# Side-chain choices in a minibinder against an Onygenales PhnB-like domain-containing protein

Target sequence, possibly one domain of the full protein: MSLPTFTVPSHKIHTCLWFEKDAIKAAEYYVSLFKNSRIVSSSDTLVTFVLDGQEISLLNGGTYYTLSPAASLFTICEDQDEIDRLWTALLADGGKESQCGWLTDKFGVSWQIVPRCLMEMMGDPDKEKAKRVMDAMLKSIKFDIATLKKALDGGD

Starting minibinder, 66 residues: GFTEDERRYLPKITPEELEFAKAVLKQFLAIAYNGDGDEILAYYFEDEDEMKEFVQKALIERLRAQ

A model of the two together, with the target as the first chain:
Amino acid sequence: MSLPTFTVPSHKIHTCLWFEKDAIKAAEYYVSLFKNSRIVSSSDTLVTFVLDGQEISLLNGGTYYTLSPAASLFTICEDQDEIDRLWTALLADGGKESQCGWLTDKFGVSWQIVPRCLMEMMGDPDKEKAKRVMDAMLKSIKFDIATLKKALDGGD
Amino acid sequence: GFTEDERRYLPKITPEELEFAKAVLKQFLAIAYNGDGDEILAYYFEDEDEMKEFVQKALIERLRAQ
């Protein structure tokens, strides 16, 4: 019997998330949702994958720990199709919406699904336009770029 | 200030929900400016009470839309 080939993550620091079970199912699902993503190694105990270039491990640790929204995957989206696709996919089969772009998926992992243009709009040199965008952001569950743009423009 | 209608919704906003929303506003401002959150807030709001009222009004409107 030979020892299995062992792959160590390439960076000194990466995120490890505690899962009750089925880490490989979650990792495979996540890598299917993002570019530059792949499984690096997997076992019954630990799955390591790259998600948009970031190394993440999922530990099948049982019920001892539970993930919380205190740690989230901040995800920058480029357009509404990407927001809608990720929002729907991550909420599938038991996810829960929160507010201001936050959600918790069925595995207990928390995400922020945020359009890049929101930061640009909140940084608008016109103070009143920026405040209208802040107001629209605070009112949001899933972000809608058209709604944010209307807030930016609608007080002129 | 709050209108009489807005005051009906204030009790439905928990202290935890208010603090969460304030924190998210600060997070997005800090990202947008790549800078000091307190300096950015002082640019938009005269004091903490003004910022709190701004957040509360937005949360009231979100409750109405639900």

The site on this PhnB-like protein centred on a hydrophobic surface formed by Phe74, Val114, Met119, Met122, Met134, Met137, Leu138 and Phe143. The target's Gln99, Trp102 and Gln112 offered hydrogen-bonding groups, and its Lys127, Lys131 and Lys139 added charge. The binder laid helix 2 across the hydrophobic surface, while helices 3 and 4 met the target's helical stretch from Lys127 to Lys139.

None of these binders was made or assayed; all structures and binding effects were computed. Each mutant was built on and compared with the current lead, initially the starting design.

## 1. L29V

The binder's Leu29, in helix 2, rested against target Met122 and Met134. L29V was predicted to disfavor binding strongly. The mutant could not be placed reliably on the target, so its contacts were unknown. Valine is shorter and less suited to helices, and either property may have mattered.

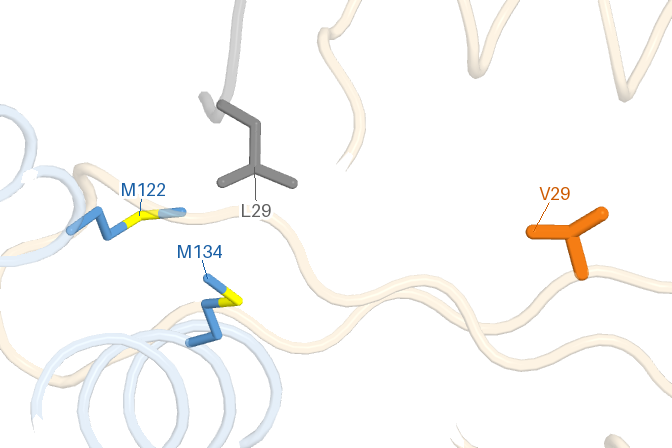
L29V overlaid on the earlier pose, with the old side chain gray, the new one orange, and target Met122 and Met134 blue. Dashes in these pictures mark polar contacts in a single prediction; a bond that most other predictions lack is treated as absent in the text.

## 2. F28I

Phe28, in binder helix 2, sat among target Phe74, Val114, Met119, Met122, Met137 and Phe143. The prediction for F28I was roughly affinity-neutral. Isoleucine kept Phe74, Met119 and Met122 and added Leu118, while binder Phe45 reached target Lys131 and Met134. These gains may have offset the missing ring.

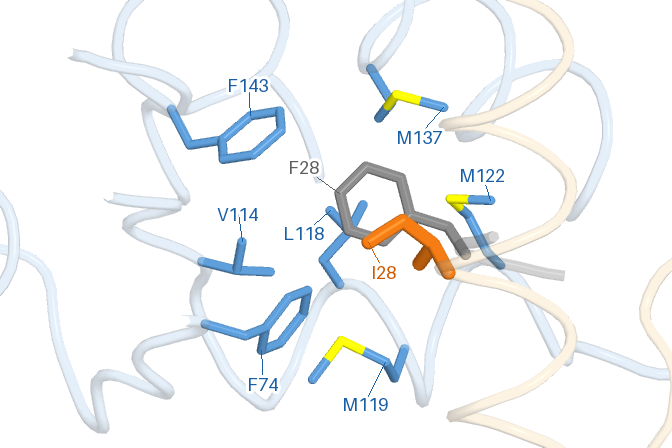
F28I with target Phe74, Val114, Leu118, Met119, Met122, Met137 and Phe143.

## 3. F20Y

Phe20, also in binder helix 2, lay against target Gln99 and Trp102. Relative to the current lead, F20Y weakened the modelled association. Tyrosine retained both contacts and hydrogen-bonded to Trp102 and the Gln99 backbone. Those bonds perhaps failed to repay the cost of stripping water from its hydroxyl.

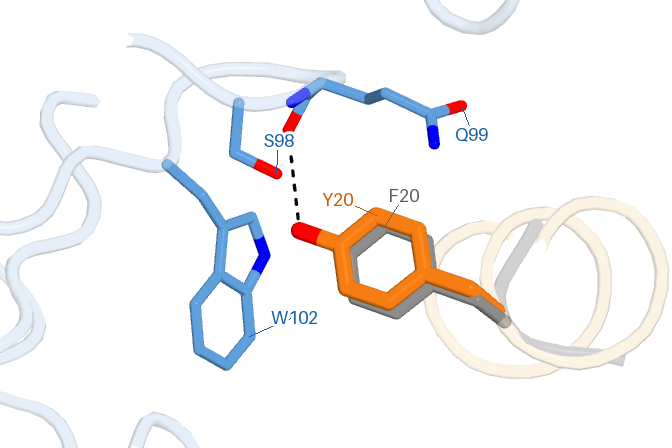
F20Y with target Ser98, Gln99 and Trp102.

## 4. R62M

From binder helix 4, Arg62 touched target Gln99 and Lys139 and hydrogen-bonded to Gln99 and the Leu138 backbone. R62M was computed to disfavor binding. Methionine kept only Lys139. Its side chain cannot donate hydrogen bonds, and new ones from binder Tyr33, Tyr43 and Tyr44 apparently did not compensate.

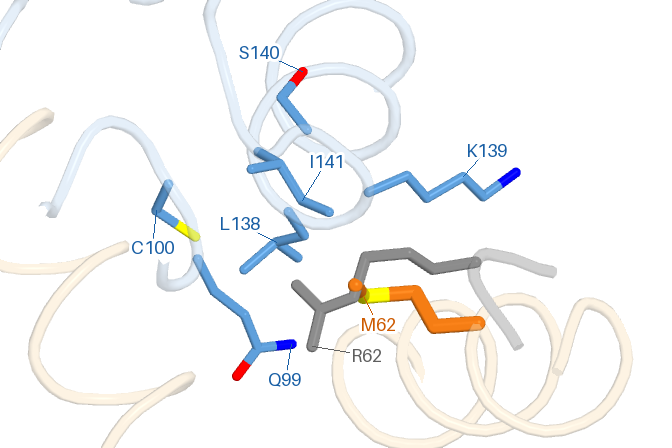
R62M with target Gln99, Leu138, Lys139 and their neighbors.

## 5. L25W

Leu25, in binder helix 2, contacted target Met134 and Met137. L25W was predicted to be sharply affinity-reducing. Tryptophan added Met122, Leu138 and a hydrogen bond to the Met134 backbone, but binder Val24, Tyr44 and Phe54 each lost contacts. The bulky indole may have disturbed the surrounding fit.

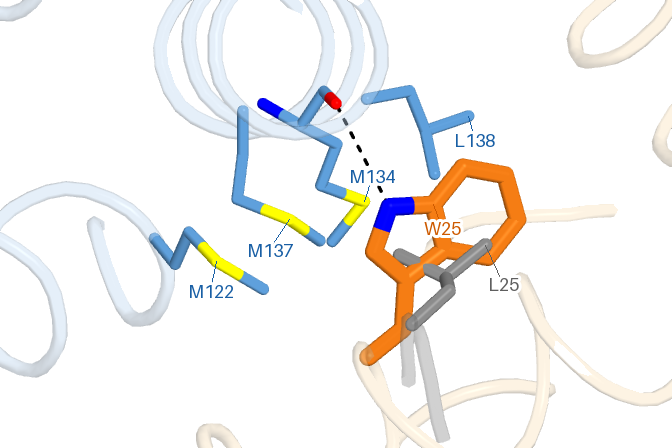
L25W with target Met122, Met134, Met137 and Leu138.

## 6. Q27L

Gln27, in binder helix 2, hydrogen-bonded to target Gln112. Q27L left the computed association essentially unaltered. Leucine only grazed target Phe74, Trp102 and Gln112, which suggested that the hydrogen bond was dispensable in this background. The starting design remained the current lead.

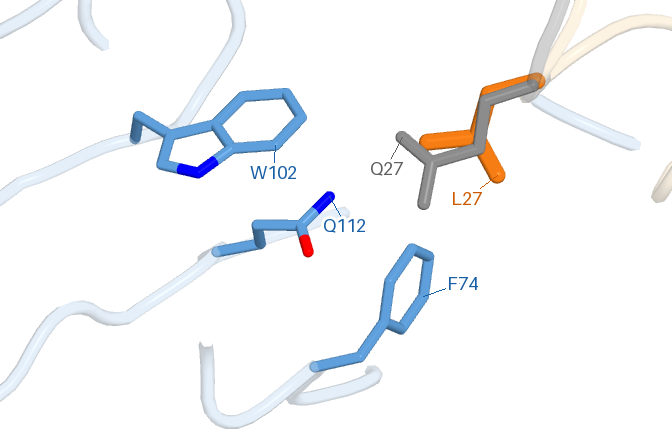
Q27L with target Phe74, Trp102 and Gln112.

## 7. V24T

Val24, in binder helix 2, met target Cys100 and Met137. V24T was predicted to favor binding, and this mutant became the current lead. Threonine kept Cys100, gave up Met137 and hydrogen-bonded to target Trp102, while binder Glu17, Phe20 and Leu25 gained contacts. The likely advantage was a polar partner for Trp102 in a side chain of nearly the same size.

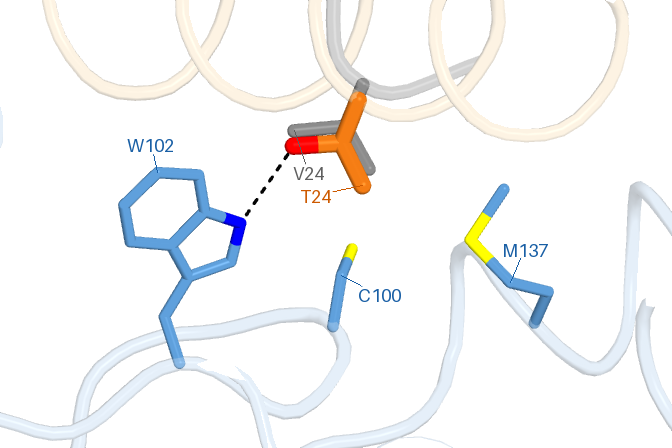
V24T with target Cys100, Trp102 and Met137.

## 8. F54W

Phe54, in binder helix 4, lay along target Lys131, Met134, Asp135 and Leu138. The prediction for F54W was strongly affinity-reducing. No dependable model of the complex emerged, leaving only the conjecture that the larger ring did not fit against this target helix.

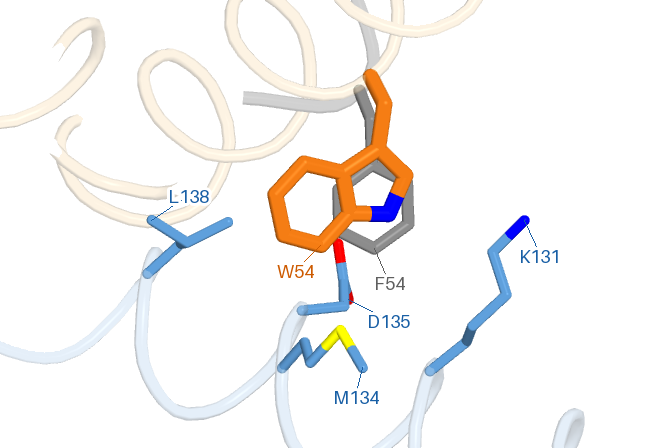
F54W overlaid on the earlier pose, with target Lys131, Met134, Asp135 and Leu138.

## 9. Q27M

Binder Gln27 now touched target Phe74 as well as bonding to Gln112. Relative to the current lead, Q27M greatly weakened the predicted association. The binding mode was uncertain and the cause unclear. Leucine had been tolerated before V24T, so losing the hydrogen bond was not a sufficient explanation.

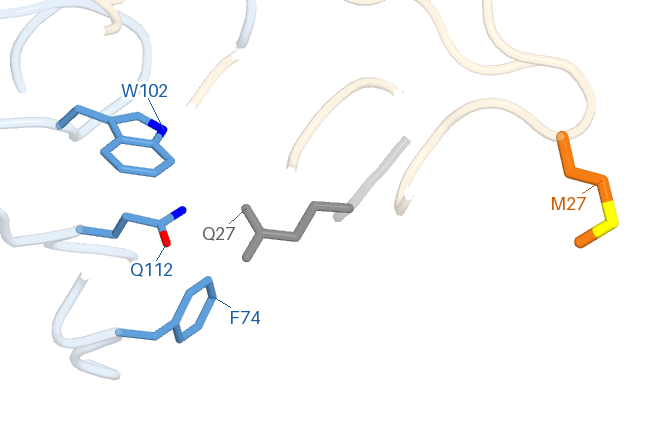
Q27M overlaid on the earlier pose, with target Phe74, Trp102 and Gln112.

## 10. I31L

Ile31, in binder helix 2, leaned on target Phe74 and Met119. I31L was computed to favor binding and joined V24T in the current lead. Leucine touched only Phe74 in this model, so the contacts did not explain the gain. Its greater preference for helices may have helped.

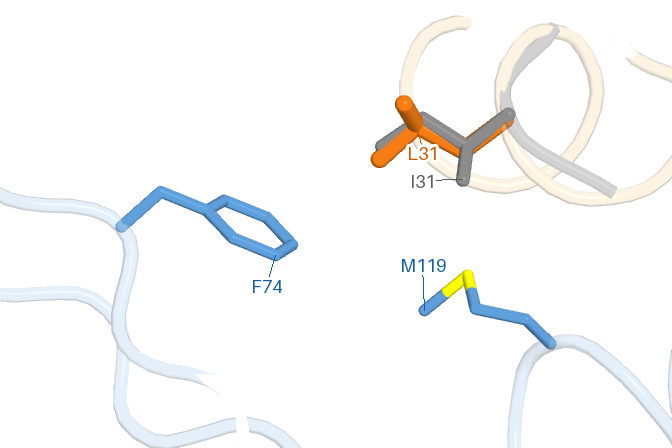
I31L with target Phe74 and Met119.

## 11. R62T

Binder Arg62 still bonded to target Gln99 and the Leu138 backbone, and touched Lys139 and Ile141. R62T was predicted to be affinity-reducing. Threonine merely brushed Lys139, and binder Glu17 lost its backbone hydrogen bond to Gln99. Although polar, threonine was probably too short to reach arginine's partners.

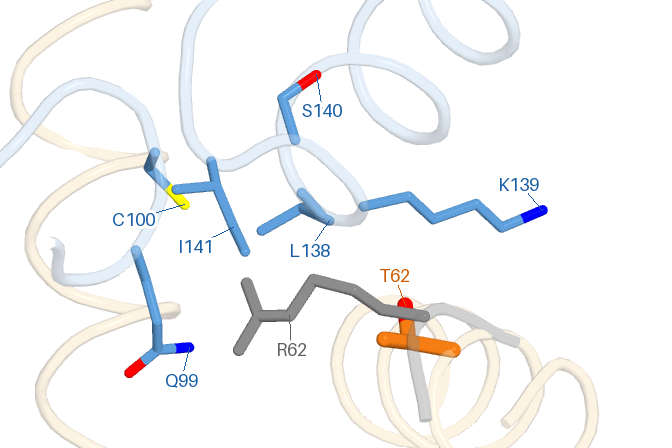
R62T with target Gln99, Leu138, Lys139 and Ile141.

## 12. F28N

In the current lead, Phe28 was surrounded by target Phe74, Val114, Leu118, Met122, Met137 and Phe143. F28N severely weakened the modelled association. Asparagine contacted only Met119 and Met122. A small polar amide probably left this hydrophobic pocket underfilled, a cost that a new salt bridge from binder Glu50 to target Lys131 did not appear to cover.

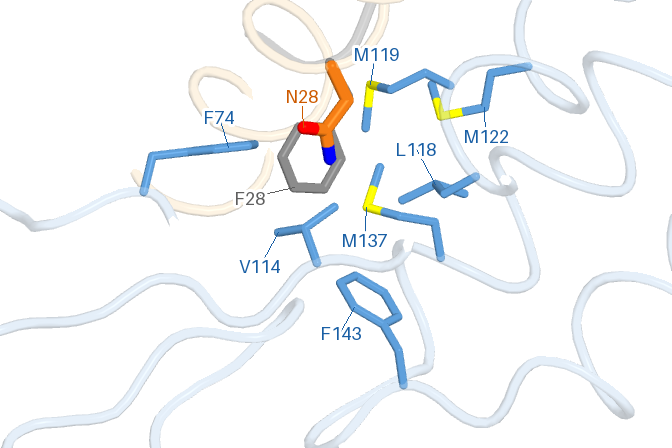
F28N with target Phe74, Val114, Leu118, Met119, Met122, Met137 and Phe143.

## 13. R62M

Binder Arg62, bridging target Gln99 and the Leu138 backbone, was again changed to methionine, now with V24T+I31L present. The mutation was predicted to disfavor binding. Once more only the Lys139 contact survived at this position, supporting the inference that arginine's hydrogen bonds mattered.

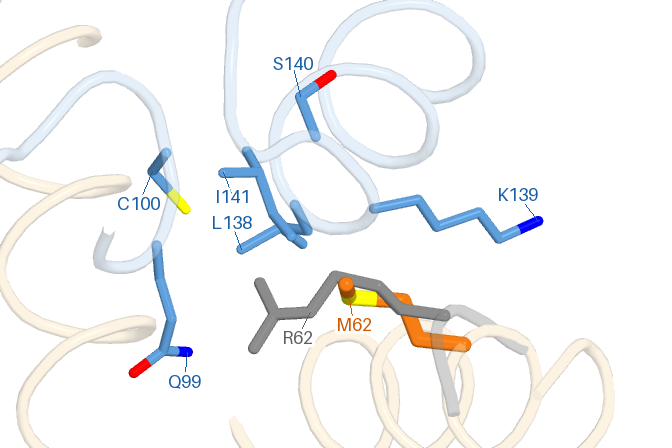
R62M with target Gln99, Leu138, Lys139 and Ile141.

## 14. A32Q

Ala32, in binder helix 2, faced target Met119 and Met122. A32Q was computed to be about affinity-neutral and was not retained. Glutamine kept both contacts and bonded to the backbone of target Met122 and Gly123, while binder Tyr33 lost touch with Gly123. Gains and losses may have cancelled.

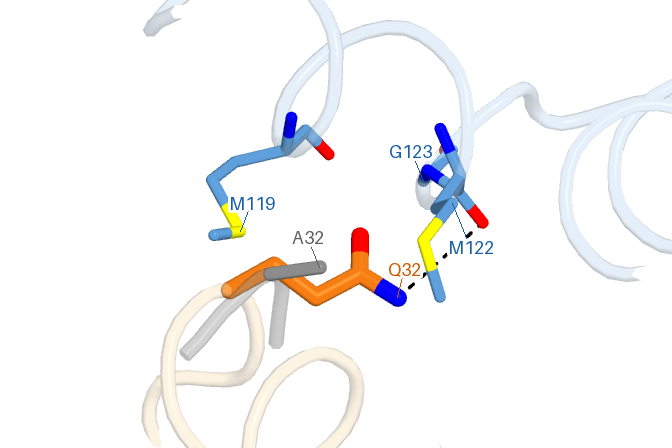
A32Q with target Met119, Met122 and Gly123.

## 15. L25F

Binder Leu25 now contacted target Met134, Met137 and Leu138. L25F did not appreciably alter the predicted association, so leucine stayed. Phenylalanine kept these partners and added Met122. The position seemed to accommodate a phenyl ring, without benefit, more easily than the larger indole.

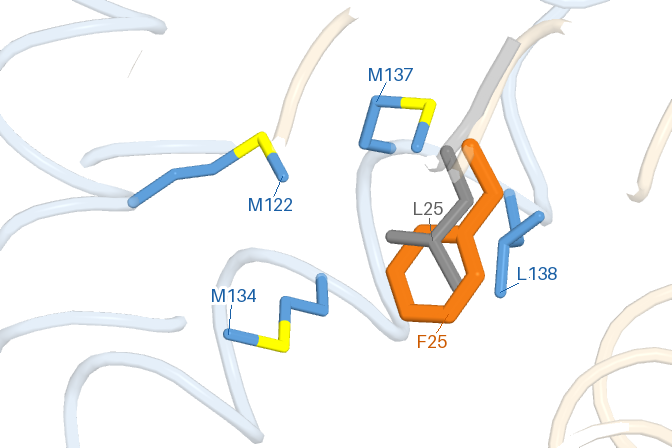
L25F with target Met122, Met134, Met137 and Leu138.

## 16. T24L

Binder Thr24 touched target Cys100 and hydrogen-bonded to Trp102. T24L was predicted to disfavor binding. Leucine touched both residues but could not form the bond, and binder Phe20, Leu25 and Gln27 lost contacts. Both the missing hydroxyl and the added bulk plausibly contributed.

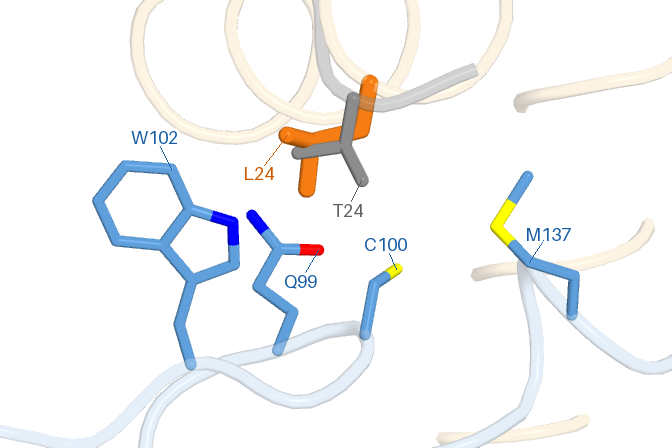
T24L with target Gln99, Cys100, Trp102 and Met137.

## 17. F20M

Binder Phe20 rested on target Pro69, Gln99 and Trp102. The prediction for F20M was affinity-enhancing, and the mutation entered the current lead. Methionine had the same partners, so contacts alone gave no explanation. A flexible chain may have fitted this surface better than the rigid ring of phenylalanine or tyrosine.

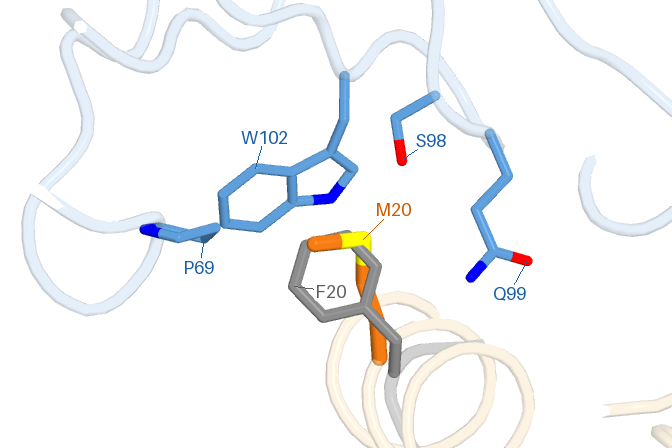
F20M with target Pro69, Ser98, Gln99 and Trp102.

## 18. Y33N

Tyr33, in binder helix 2, lay over target Gly123. Relative to the current lead, Y33N left the computed association about the same and was not kept. Asparagine scarcely reached Gly123, while binder Tyr44 gained a backbone hydrogen bond to target Lys131. The ring probably contributed little.

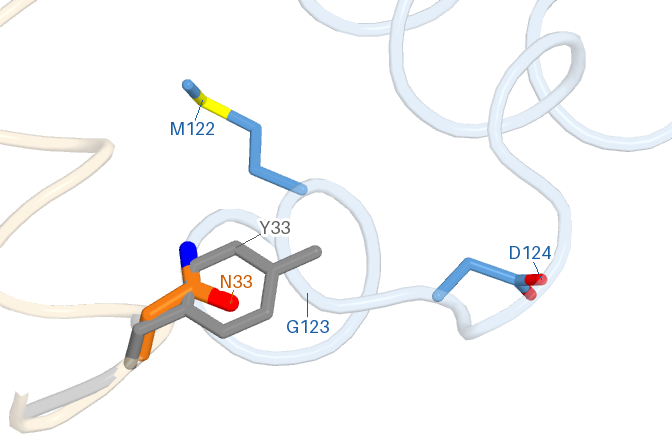
Y33N with target Met122, Gly123 and Asp124.

## What the target wants from a binder

The best design was F20M+V24T+I31L, with a confidently modelled interface and far better predicted binding than the start.

Final sequence: GFTEDERRYLPKITPEELEMAKATLKQFLALAYNGDGDEILAYYFEDEDEMKEFVQKALIERLRAQ

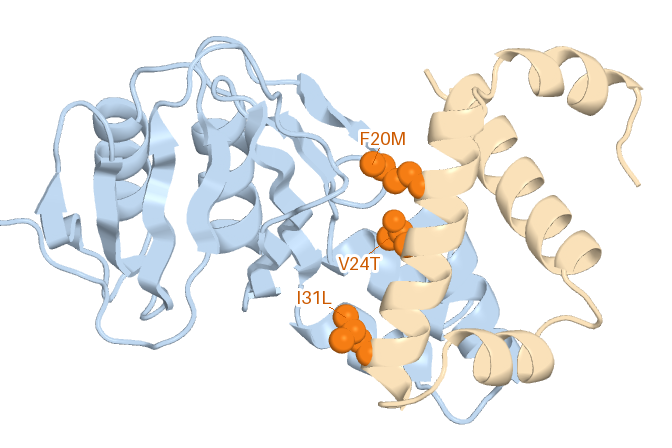
The final complex, with the target pale blue, the binder pale orange and the side chains of F20M+V24T+I31L as orange spheres.

The predictions favored a hydrophobic face on binder helix 2 against the target's Phe74 and methionines. This meant phenylalanine or isoleucine at position 28, leucine or phenylalanine at 25, and leucine at 29 and 31. Beside target Trp102, they favored flexible methionine at binder position 20 and small, hydrogen-bonding threonine at 24. On binder helix 4, they preferred Phe54 against the target helix and Arg62, long enough to bond to both target Gln99 and the Leu138 backbone.

Binder positions 32 and 33 tolerated the polar replacements tried, while 27 accepted leucine in one background but not methionine in another. The predictions argued against tryptophan at 25 or 54, asparagine at 28, valine at 29, tyrosine at 20, leucine at 24, and methionine or threonine at 62. Extra contacts alone were a poor guide to predicted binding, which seemed to depend more on matching each side chain's size and polarity to its surroundings.